# Editing a nanobody against the toxin RelE

The target is the addiction module toxin RelE from Acidobacteriota.

Target sequence: MRVVCPPNFVREALAQEGPVRDGLSKMLRIASDLSFADLLKHQGVHLEKLTGKTDPVTKKPLYSLRATRAARVIALVDGDTLVLLTVVSDHDKAYK

Starting nanobody, numbered sequentially along the chain: EVQLVESGGGLVQAGGSLRLSCVASGIKFRLFWMAWYRQPPGNERDWVATILGSRIRYADSVKGRFTVSRDNAKNTLYLQMNSLEPEDTATYYCWDEMDEIWGQGTLVTVSS

The two are predicted to dock like this:
Amino acid sequence: MRVVCPPNFVREALAQEGPVRDGLSKMLRIASDLSFADLLKHQGVHLEKLTGKTDPVTKKPLYSLRATRAARVIALVDGDTLVLLTVVSDHDKAYK
Amino acid sequence: EVQLVESGGGLVQAGGSLRLSCVASGIKFRLFWMAWYRQPPGNERDWVATILGSRIRYADSVKGRFTVSRDNAKNTLYLQMNSLEPEDTATYYCWDEMDEIWGQGTLVTVSS
């Protein structure tokens, strides 16, 4: 897919600890190399639509991608473009 | 378990300002996807604002007067309310979109 990293997302990503930054880098490479359909099938990235969740600005449906076991990225999909919005680091919720 | 505790409510005269705080406890992570709602006396709960990462949307009734901000080091969401009007009188709640959890609320009363 065409991956778009807005400046505020880049700042959030660079503020993460090393393991999460490494996981984000791997997720970005995989998402850049795959179509939407292939990305939906990718077990490691685990692209998933968040039922009932919409972006407050565009009102488009939201998706999550796994960067690590404890960190996800919230994104929207616009055609063949994946727009990365924020990092959800669930360090204290890893047991979920 | 996530718990949200609002504070900073009180009695203020019209034209005044208040800053509300919402402290998340039981979680040590950045607050990415939060909202403010308010419930006027005898009415339904109304949406005020949502923050998703750096993306913020306000209800038209508060746009330009209210500002949401976040301090992830303190695990705290803020609502700065300026130019308060009697119609802003409500119990204010923070909402965690990811965990779908409400805070207990903090009462704001704006006198004319």

The structures here are modelled, not measured, so every effect on binding is a prediction.

## Design 1

The binder gets T to I at position 50 and R to I at position 55, both in CDR2. T50 rests on target P56, while R55 forms a salt bridge with target D55 and lies against V57 and L85. Does this undermine what the starting design does well?

Prediction: Yes, modelled binding weakens, and the start remains the running best. The variant cannot be placed reliably on the target. Losing the salt bridge is a plausible cause, though either edit could contribute.

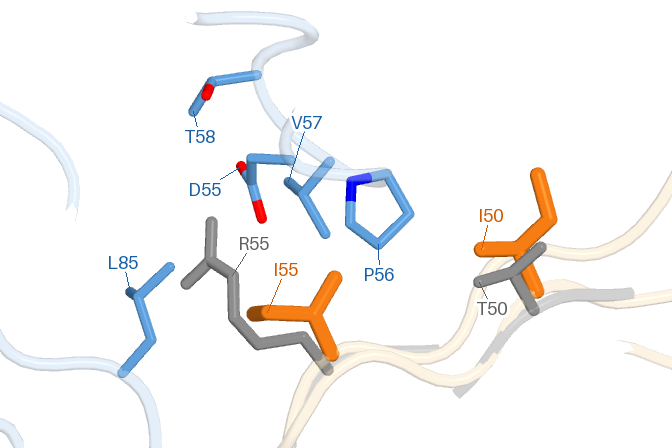
Isoleucines at binder positions 50 and 55 are overlaid on the earlier pose near target D55 and P56, with old side chains gray, new ones orange and target residues blue. In every panel, a dashed line is a polar contact in that particular model; the text goes by what most predictions agree on, which may be fewer bonds.

## Design 2

The edits are R to E at position 57 in CDR2 and E to G at position 97 in CDR3. Binder R57 touches target P56, near the like-charged K59. Binder E97 holds target K53 by a salt bridge and a backbone hydrogen bond. True or false: these edits would boost affinity.

Prediction: False; expected affinity falls sharply, and no dependable pose emerges. Any relief of repulsion near target K59 is probably outweighed by removing an acidic partner of K53.

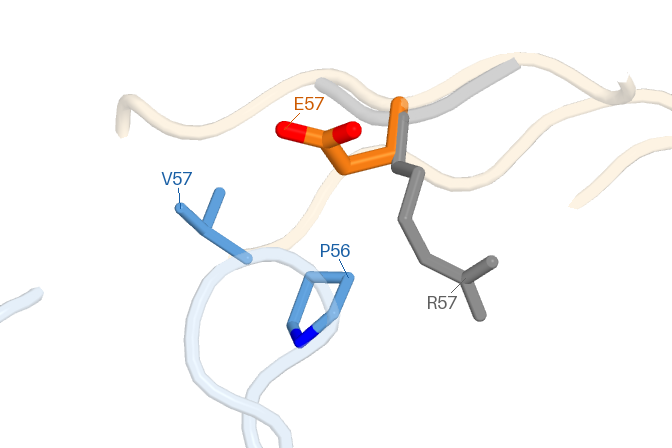
R to E at position 57 is overlaid on the earlier pose beside target P56 and V57.

## Design 3

CDR1 gets F to I at position 32 and W to V at position 33. Binder F32 sits on target T86, and W33 covers target L50, K53, L62 and I74. Good idea or bad idea for binding?

Prediction: Bad idea; computed binding drops steeply. The new contacts are uncertain, but smaller, branched side chains probably cannot cover this mostly nonpolar patch as the rings do.

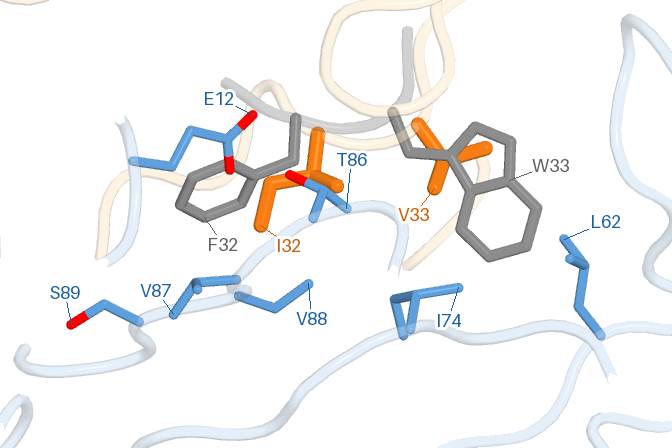
The new I32 and V33 are laid onto the earlier pose near target L62, I74 and T86.

## Design 4

CDR1 takes K to L at position 28 and F to L at position 29. Binder K28 has no consistent partner, and F29 only grazes target S89. Do these edits undermine the running best?

Prediction: Yes, predicted binding is weaker, with no trustworthy pose. The sparse original contacts do not explain the loss.

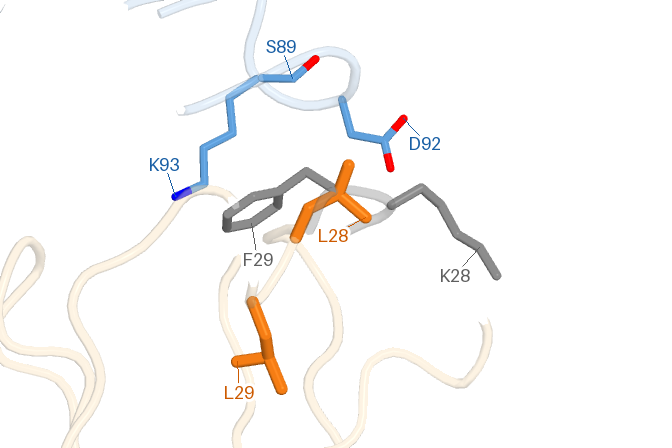
Leucines at binder positions 28 and 29 are overlaid on the earlier pose near target S89 and D92.

## Design 5

The CDR1 edits are R to H at position 30 and F to Y at position 32. Binder R30 brushes target A15, while F32 leans on target T86. True or false: the pair would raise affinity.

Prediction: False; modelled affinity goes down, and the placement is uncertain. Tyrosine's hydroxyl may be awkward to bury, but its effect cannot be separated from the histidine's.

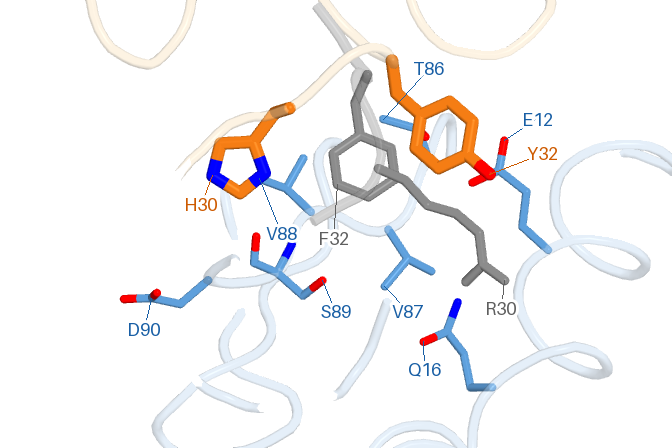
The new H30 and Y32 appear with target E12, Q16 and T86.

## Design 6

This design combines R to F at position 57 with D to Y at position 99 in CDR3. Binder R57 meets target P56 close to K59, and D99 makes no lasting contact. Is that a good or bad idea for binding?

Prediction: A bad one; binding is expected to drop. Removing the positive charge near target K59 again fails to give a net gain, and without a credible pose the cause stays open.

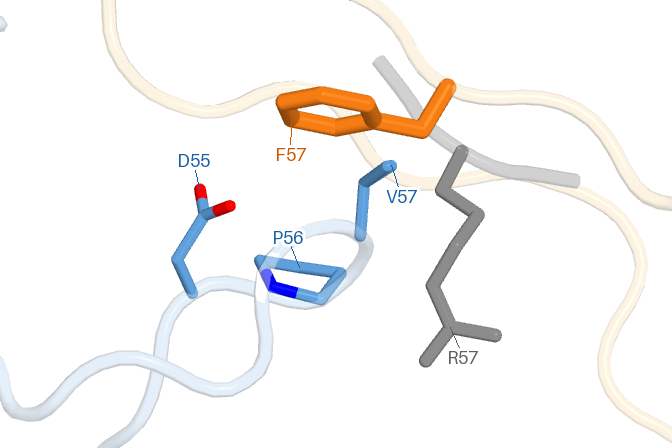
R to F at position 57 is shown beside target D55, P56 and V57.

## Design 7

The edits are F to E at position 32 and G to P at position 53 in CDR2. Binder F32 rests on target T86, and G53 lightly touches target E12 and T86. Does this undercut the running best?

Prediction: Yes, predicted binding suffers greatly, and the pose is unresolved. Glutamate puts a charge where a ring was packed, and proline restricts a flexible backbone, so either could spoil the fit.

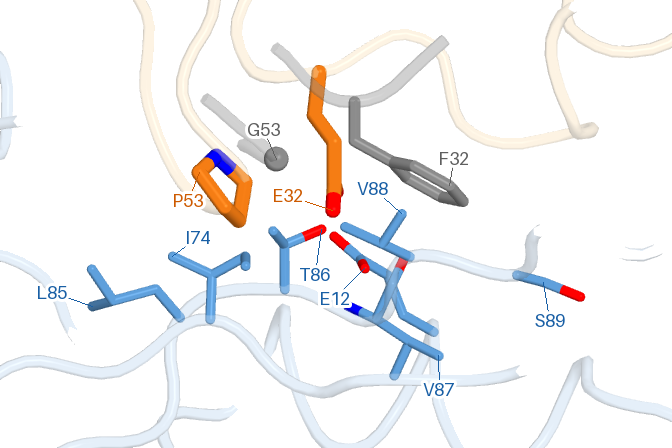
The new E32 and P53 are laid onto the earlier pose near target E12, I74 and T86.

## Design 8

CDR1 gets F to Q at position 29 and R to D at position 30. Binder F29 only skims target S89, as R30 does target A15. True or false: these edits would boost affinity.

Prediction: True, computed affinity rises greatly, and both edits enter the running best. The pose shifts. Binder Q29 lies against target V88, while D30 pairs backbone to backbone with target S89 and hydrogen bonds to H91. Binder K28 gains a backbone bond to target H91, F32 reaches target I74, and W33 gains target P56 but loses L50. Binder T50 and R57 ease off target P56.

Backbone pairing along the target's strand and adjoining loop probably anchors CDR1, though neither edit can be credited alone.

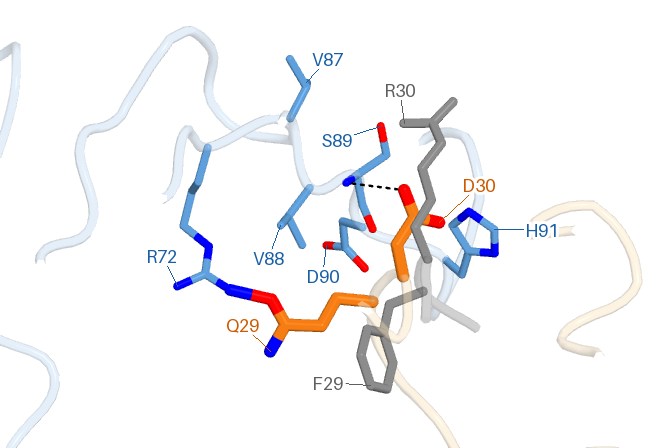
The new Q29 and D30 appear near target V88, S89 and H91, with the old binder laid onto the new pose.

## Design 9

The edits are S to H at position 54 in CDR2 and E to D at position 97. Binder S54 touches N8 on a target helix, and E97 bonds to target K53. Good idea or bad idea?

Prediction: Bad idea; modelled binding falls far below design 8, with no reliable pose. Histidine may fit the helix less comfortably, or the shorter acid may meet target K53 less favorably.

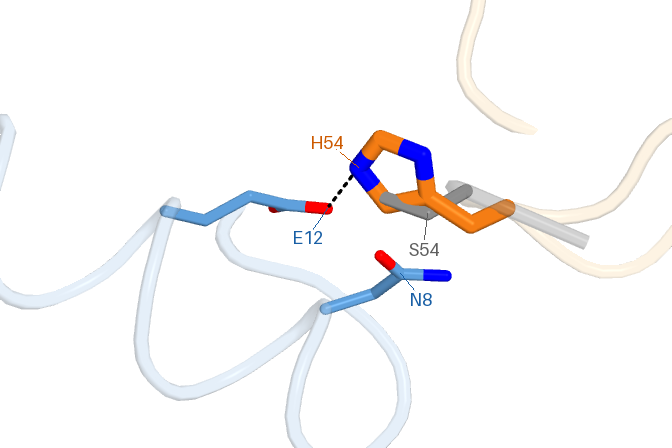
S to H at position 54 is shown with target N8 and E12.

## Design 10

Here the binder takes K to P at position 28 and G to E at position 53. K28 shares a backbone hydrogen bond with target H91 and touches D92, while G53 grazes target E12 and T86. Do the edits undermine the running best?

Prediction: Yes, expected binding is much weaker, and the geometry is uncertain. Proline lacks a backbone NH and could disturb the pairing, while the added glutamate may repel target E12.

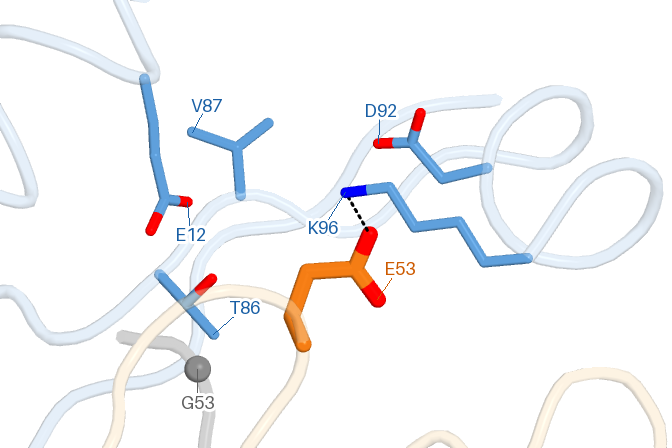
G to E at position 53 is shown with target E12 and T86.

## Design 11

The edits are K to R at position 28 and E to W at position 100 in CDR3. Binder K28 contacts target H91 and D92, and E100 forms a salt bridge with target K53. True or false: affinity would improve.

Prediction: False; predicted affinity drops sharply, leaving no convincing pose. Arginine keeps its position's charge, whereas tryptophan cannot form a salt bridge, making position 100 the likelier cause.

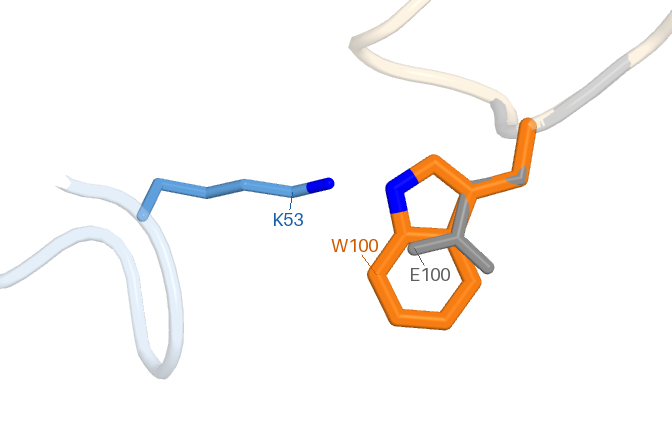
E to W at position 100 is overlaid on the earlier pose beside target K53.

## Design 12

This design has F to M at position 32 and G to T at position 53. Binder F32 nestles against target I74, T86 and V88, while G53 brushes target E12 and T86. Good or bad for binding?

Prediction: Bad; computed binding declines. Binder T53 now presses on target T86, but M32 only skims target E12 and T86. The pose shifts, and binder W33 and T50 regain earlier packing while K28 and D30 lose their backbone pairing. The trade suggests that the CDR1 anchor matters more than the recovered packing.

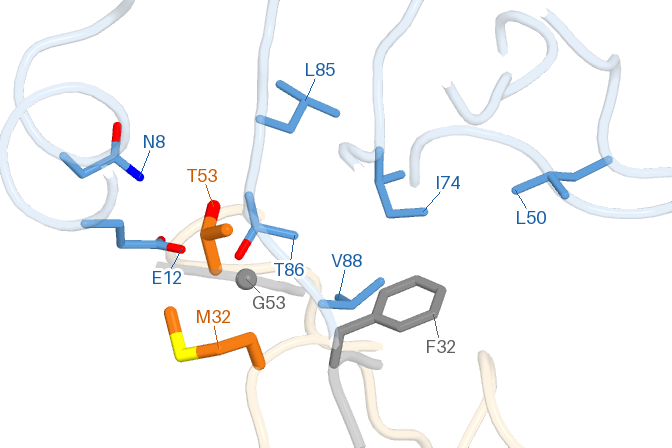
The new M32 and T53 appear among target E12, I74, T86 and V88.

## Design 13

The edits are F to W at position 32 and S to T at position 54. Binder F32 covers target I74, T86 and V88, and S54 meets target N8. Does this undermine what the running best does well?

Prediction: Yes, modelled binding is far weaker. No pose is dependable, but both edits add bulk, so crowding at either site is plausible.

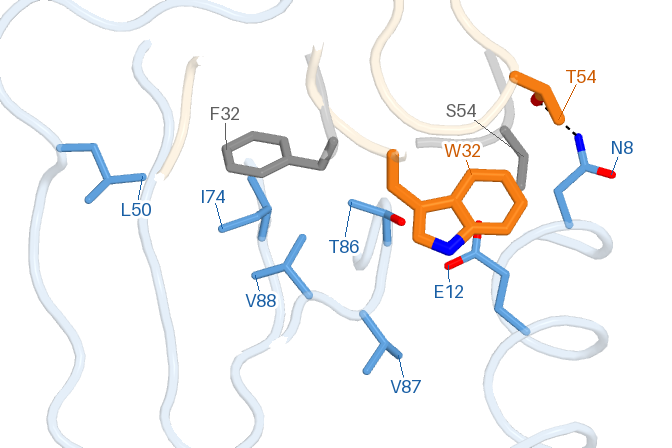
The new W32 and T54 are shown with target N8, I74, T86 and V88.

## Design 14

The binder gets K to R at position 28 and E to L at position 97. K28 lies along target H91 and D92, while E97 has a salt bridge and backbone bond to target K53. True or false: this would strengthen binding.

Prediction: False; expected affinity falls steeply, and the placement is unclear. Leucine cannot pair with the lysine's charge, which may explain the loss, though the arginine is never tested alone.

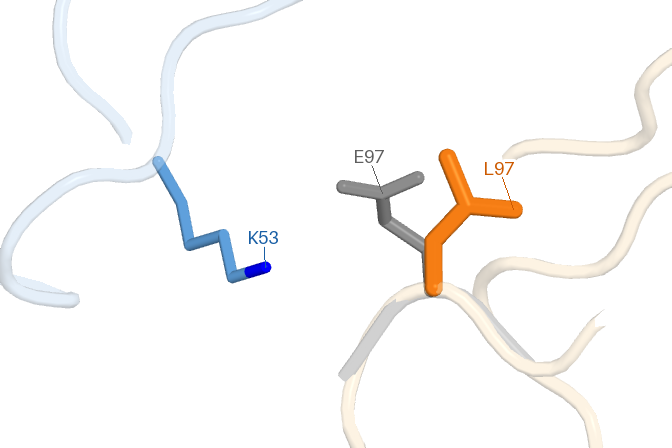
E to L at position 97 is laid onto the earlier pose next to target K53.

## Design 15

The edits are D to N at position 30 and L to E at position 52 in CDR2. Binder D30 hydrogen bonds to target S89 and H91, and L52 rests against target P56 and L85. Good idea or bad idea?

Prediction: Bad idea; predicted binding is much poorer, with no settled pose. Burying glutamate on a nonpolar patch near target D55 is probably costly, and neutralizing position 30 may add to that.

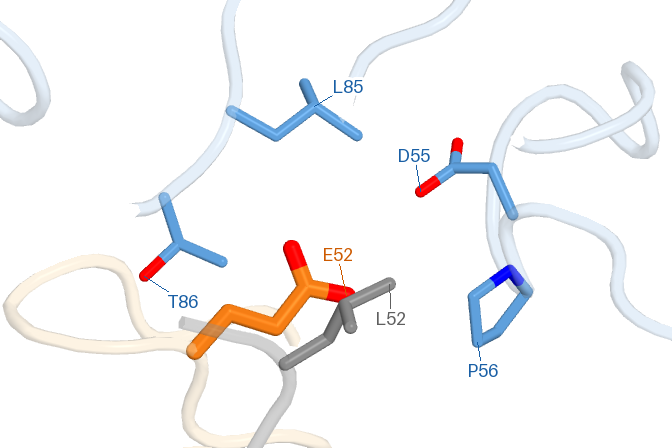
L to E at position 52 appears with target D55, P56 and L85.

## Design 16

CDR2 takes I to V at position 56 and R to K at position 57. Binder I56 has no regular target contact, and R57 just grazes target P56 and V57. Do these edits undermine the running best?

Prediction: No, they build on it. Computed binding improves, and both are carried forward. Binder V56 still has no steady partner, and K57 only brushes target P56. Binder D30 loses some contact with target S89 but keeps the backbone pairing, and R55 leaves target L85. These contacts do not explain the gain.

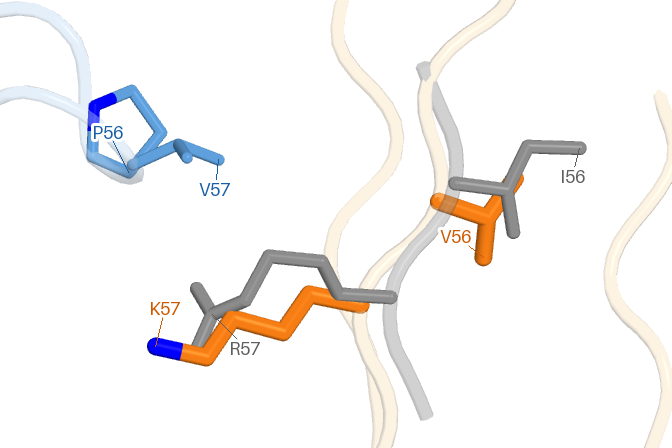
The new V56 and K57 are shown near target P56 and V57.

## Design 17

The edits are W to L at position 33 and E to D at position 97. Binder W33 spans target K53, P56 and L62, while E97 both packs against and bonds to target K53. True or false: affinity would go up.

Prediction: False; modelled affinity falls far below design 16. Binder L33 touches only target K53, and D97 keeps the salt bridge and backbone bond but loses its packing. Giving up the broad tryptophan ring probably accounts for much of the loss.

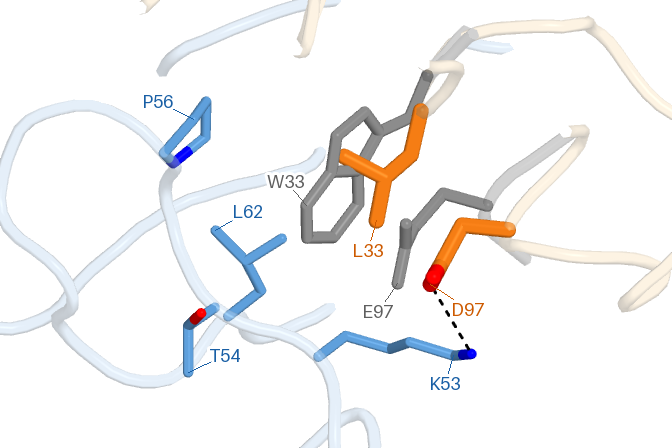
The new L33 and D97 appear with target K53, P56 and L62.

## Design 18

S to H at position 54 and E to D at position 97 are now applied to design 16. There, binder S54 hydrogen bonds to target N8, and E97 holds target K53. Good idea or bad idea on this background?

Prediction: Bad idea; expected binding drops. Binder H54 touches target N8 and E12, with its hydrogen bond going to E12. Binder D97 again bonds to target K53 without packing on it. Binder D30 and R55 recover contacts, but K57 nears the like-charged target K59. The gains apparently do not repay the losses and added repulsion.

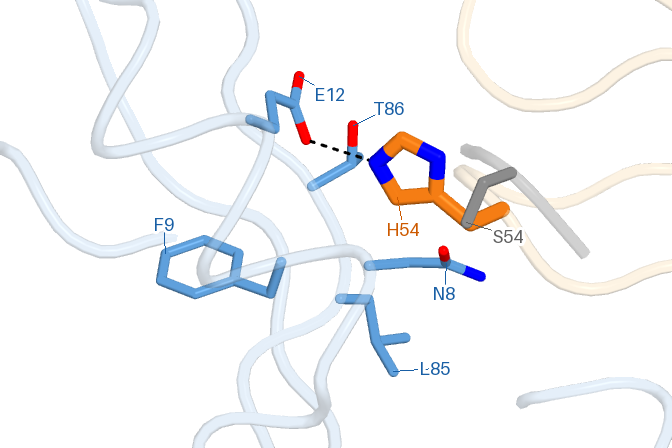
S to H at position 54 is shown among target N8, F9 and E12.

## Design 19

The edits are S to H at position 54 and M to Q at position 98 in CDR3. Binder S54 bonds to target N8, and M98 lies against target L50 and K53. Does the pair undermine the running best?

Prediction: Yes, predicted binding weakens greatly, and no reliable pose results. Polar glutamine may suit target L50 poorly, though the histidine could share the blame.

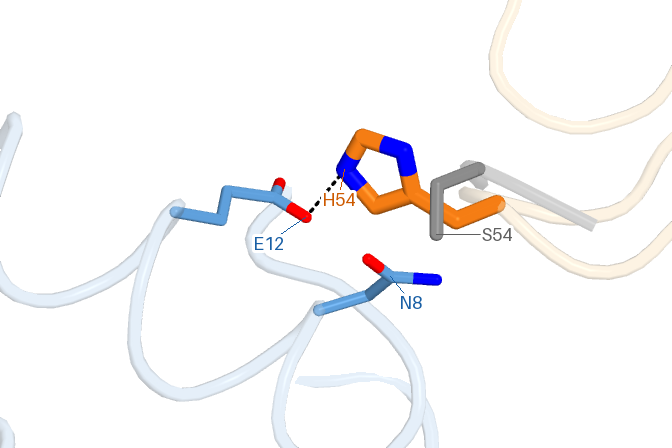
S to H at position 54 appears beside target N8 and E12.

## What this target wants from a binder

The overall best is design 16, carrying F to Q at position 29, R to D at position 30, I to V at position 56 and R to K at position 57. It is predicted to bind far better than the start, with moderate confidence in its interface.

Final sequence: EVQLVESGGGLVQAGGSLRLSCVASGIKQDLFWMAWYRQPPGNERDWVATILGSRVKYADSVKGRFTVSRDNAKNTLYLQMNSLEPEDTATYYCWDEMDEIWGQGTLVTVSS

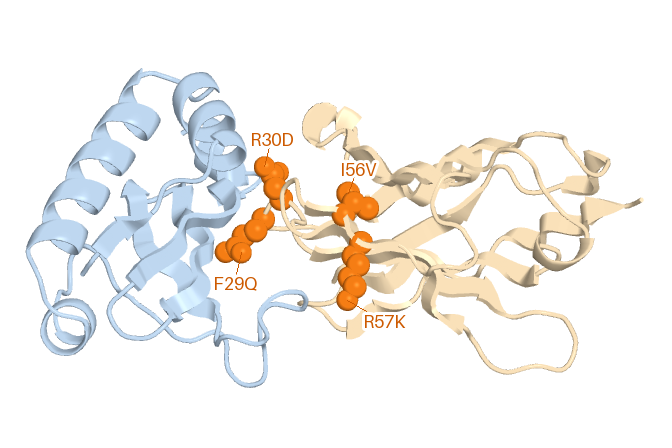
The final complex shows the target in pale blue and the binder in pale orange, with side chains that differ from the start as orange spheres.

The predictions favor a CDR1 whose backbone pairs with the target, joining binder K28 to target H91 and binder D30 to target S89. Polar side chains suit positions 29 and 30, and in the final model Q29 hydrogen bonds to target R72 and D90.

At the center, they favor nonpolar packing: binder F32 on target I74, T86 and V88, binder W33 on target K53, P56 and L62, and binder L52 on target P56 and L85. Target K53 is best met by glutamates at binder positions 97 and 100, with M98 alongside. In CDR2, the models prefer small residues at 53 and 54 and retain R55 opposite target D55. Binder V56 and K57 help as a pair, for unclear reasons.

Because every edit comes paired with another, lessons about single positions remain inferences. With that caution, the predictions argue against resizing the rings at 32 and 33, putting charge into the nonpolar contacts, enlarging 53 or 54, disturbing the CDR1 backbone pairing, and shortening or removing the acids that hold target K53.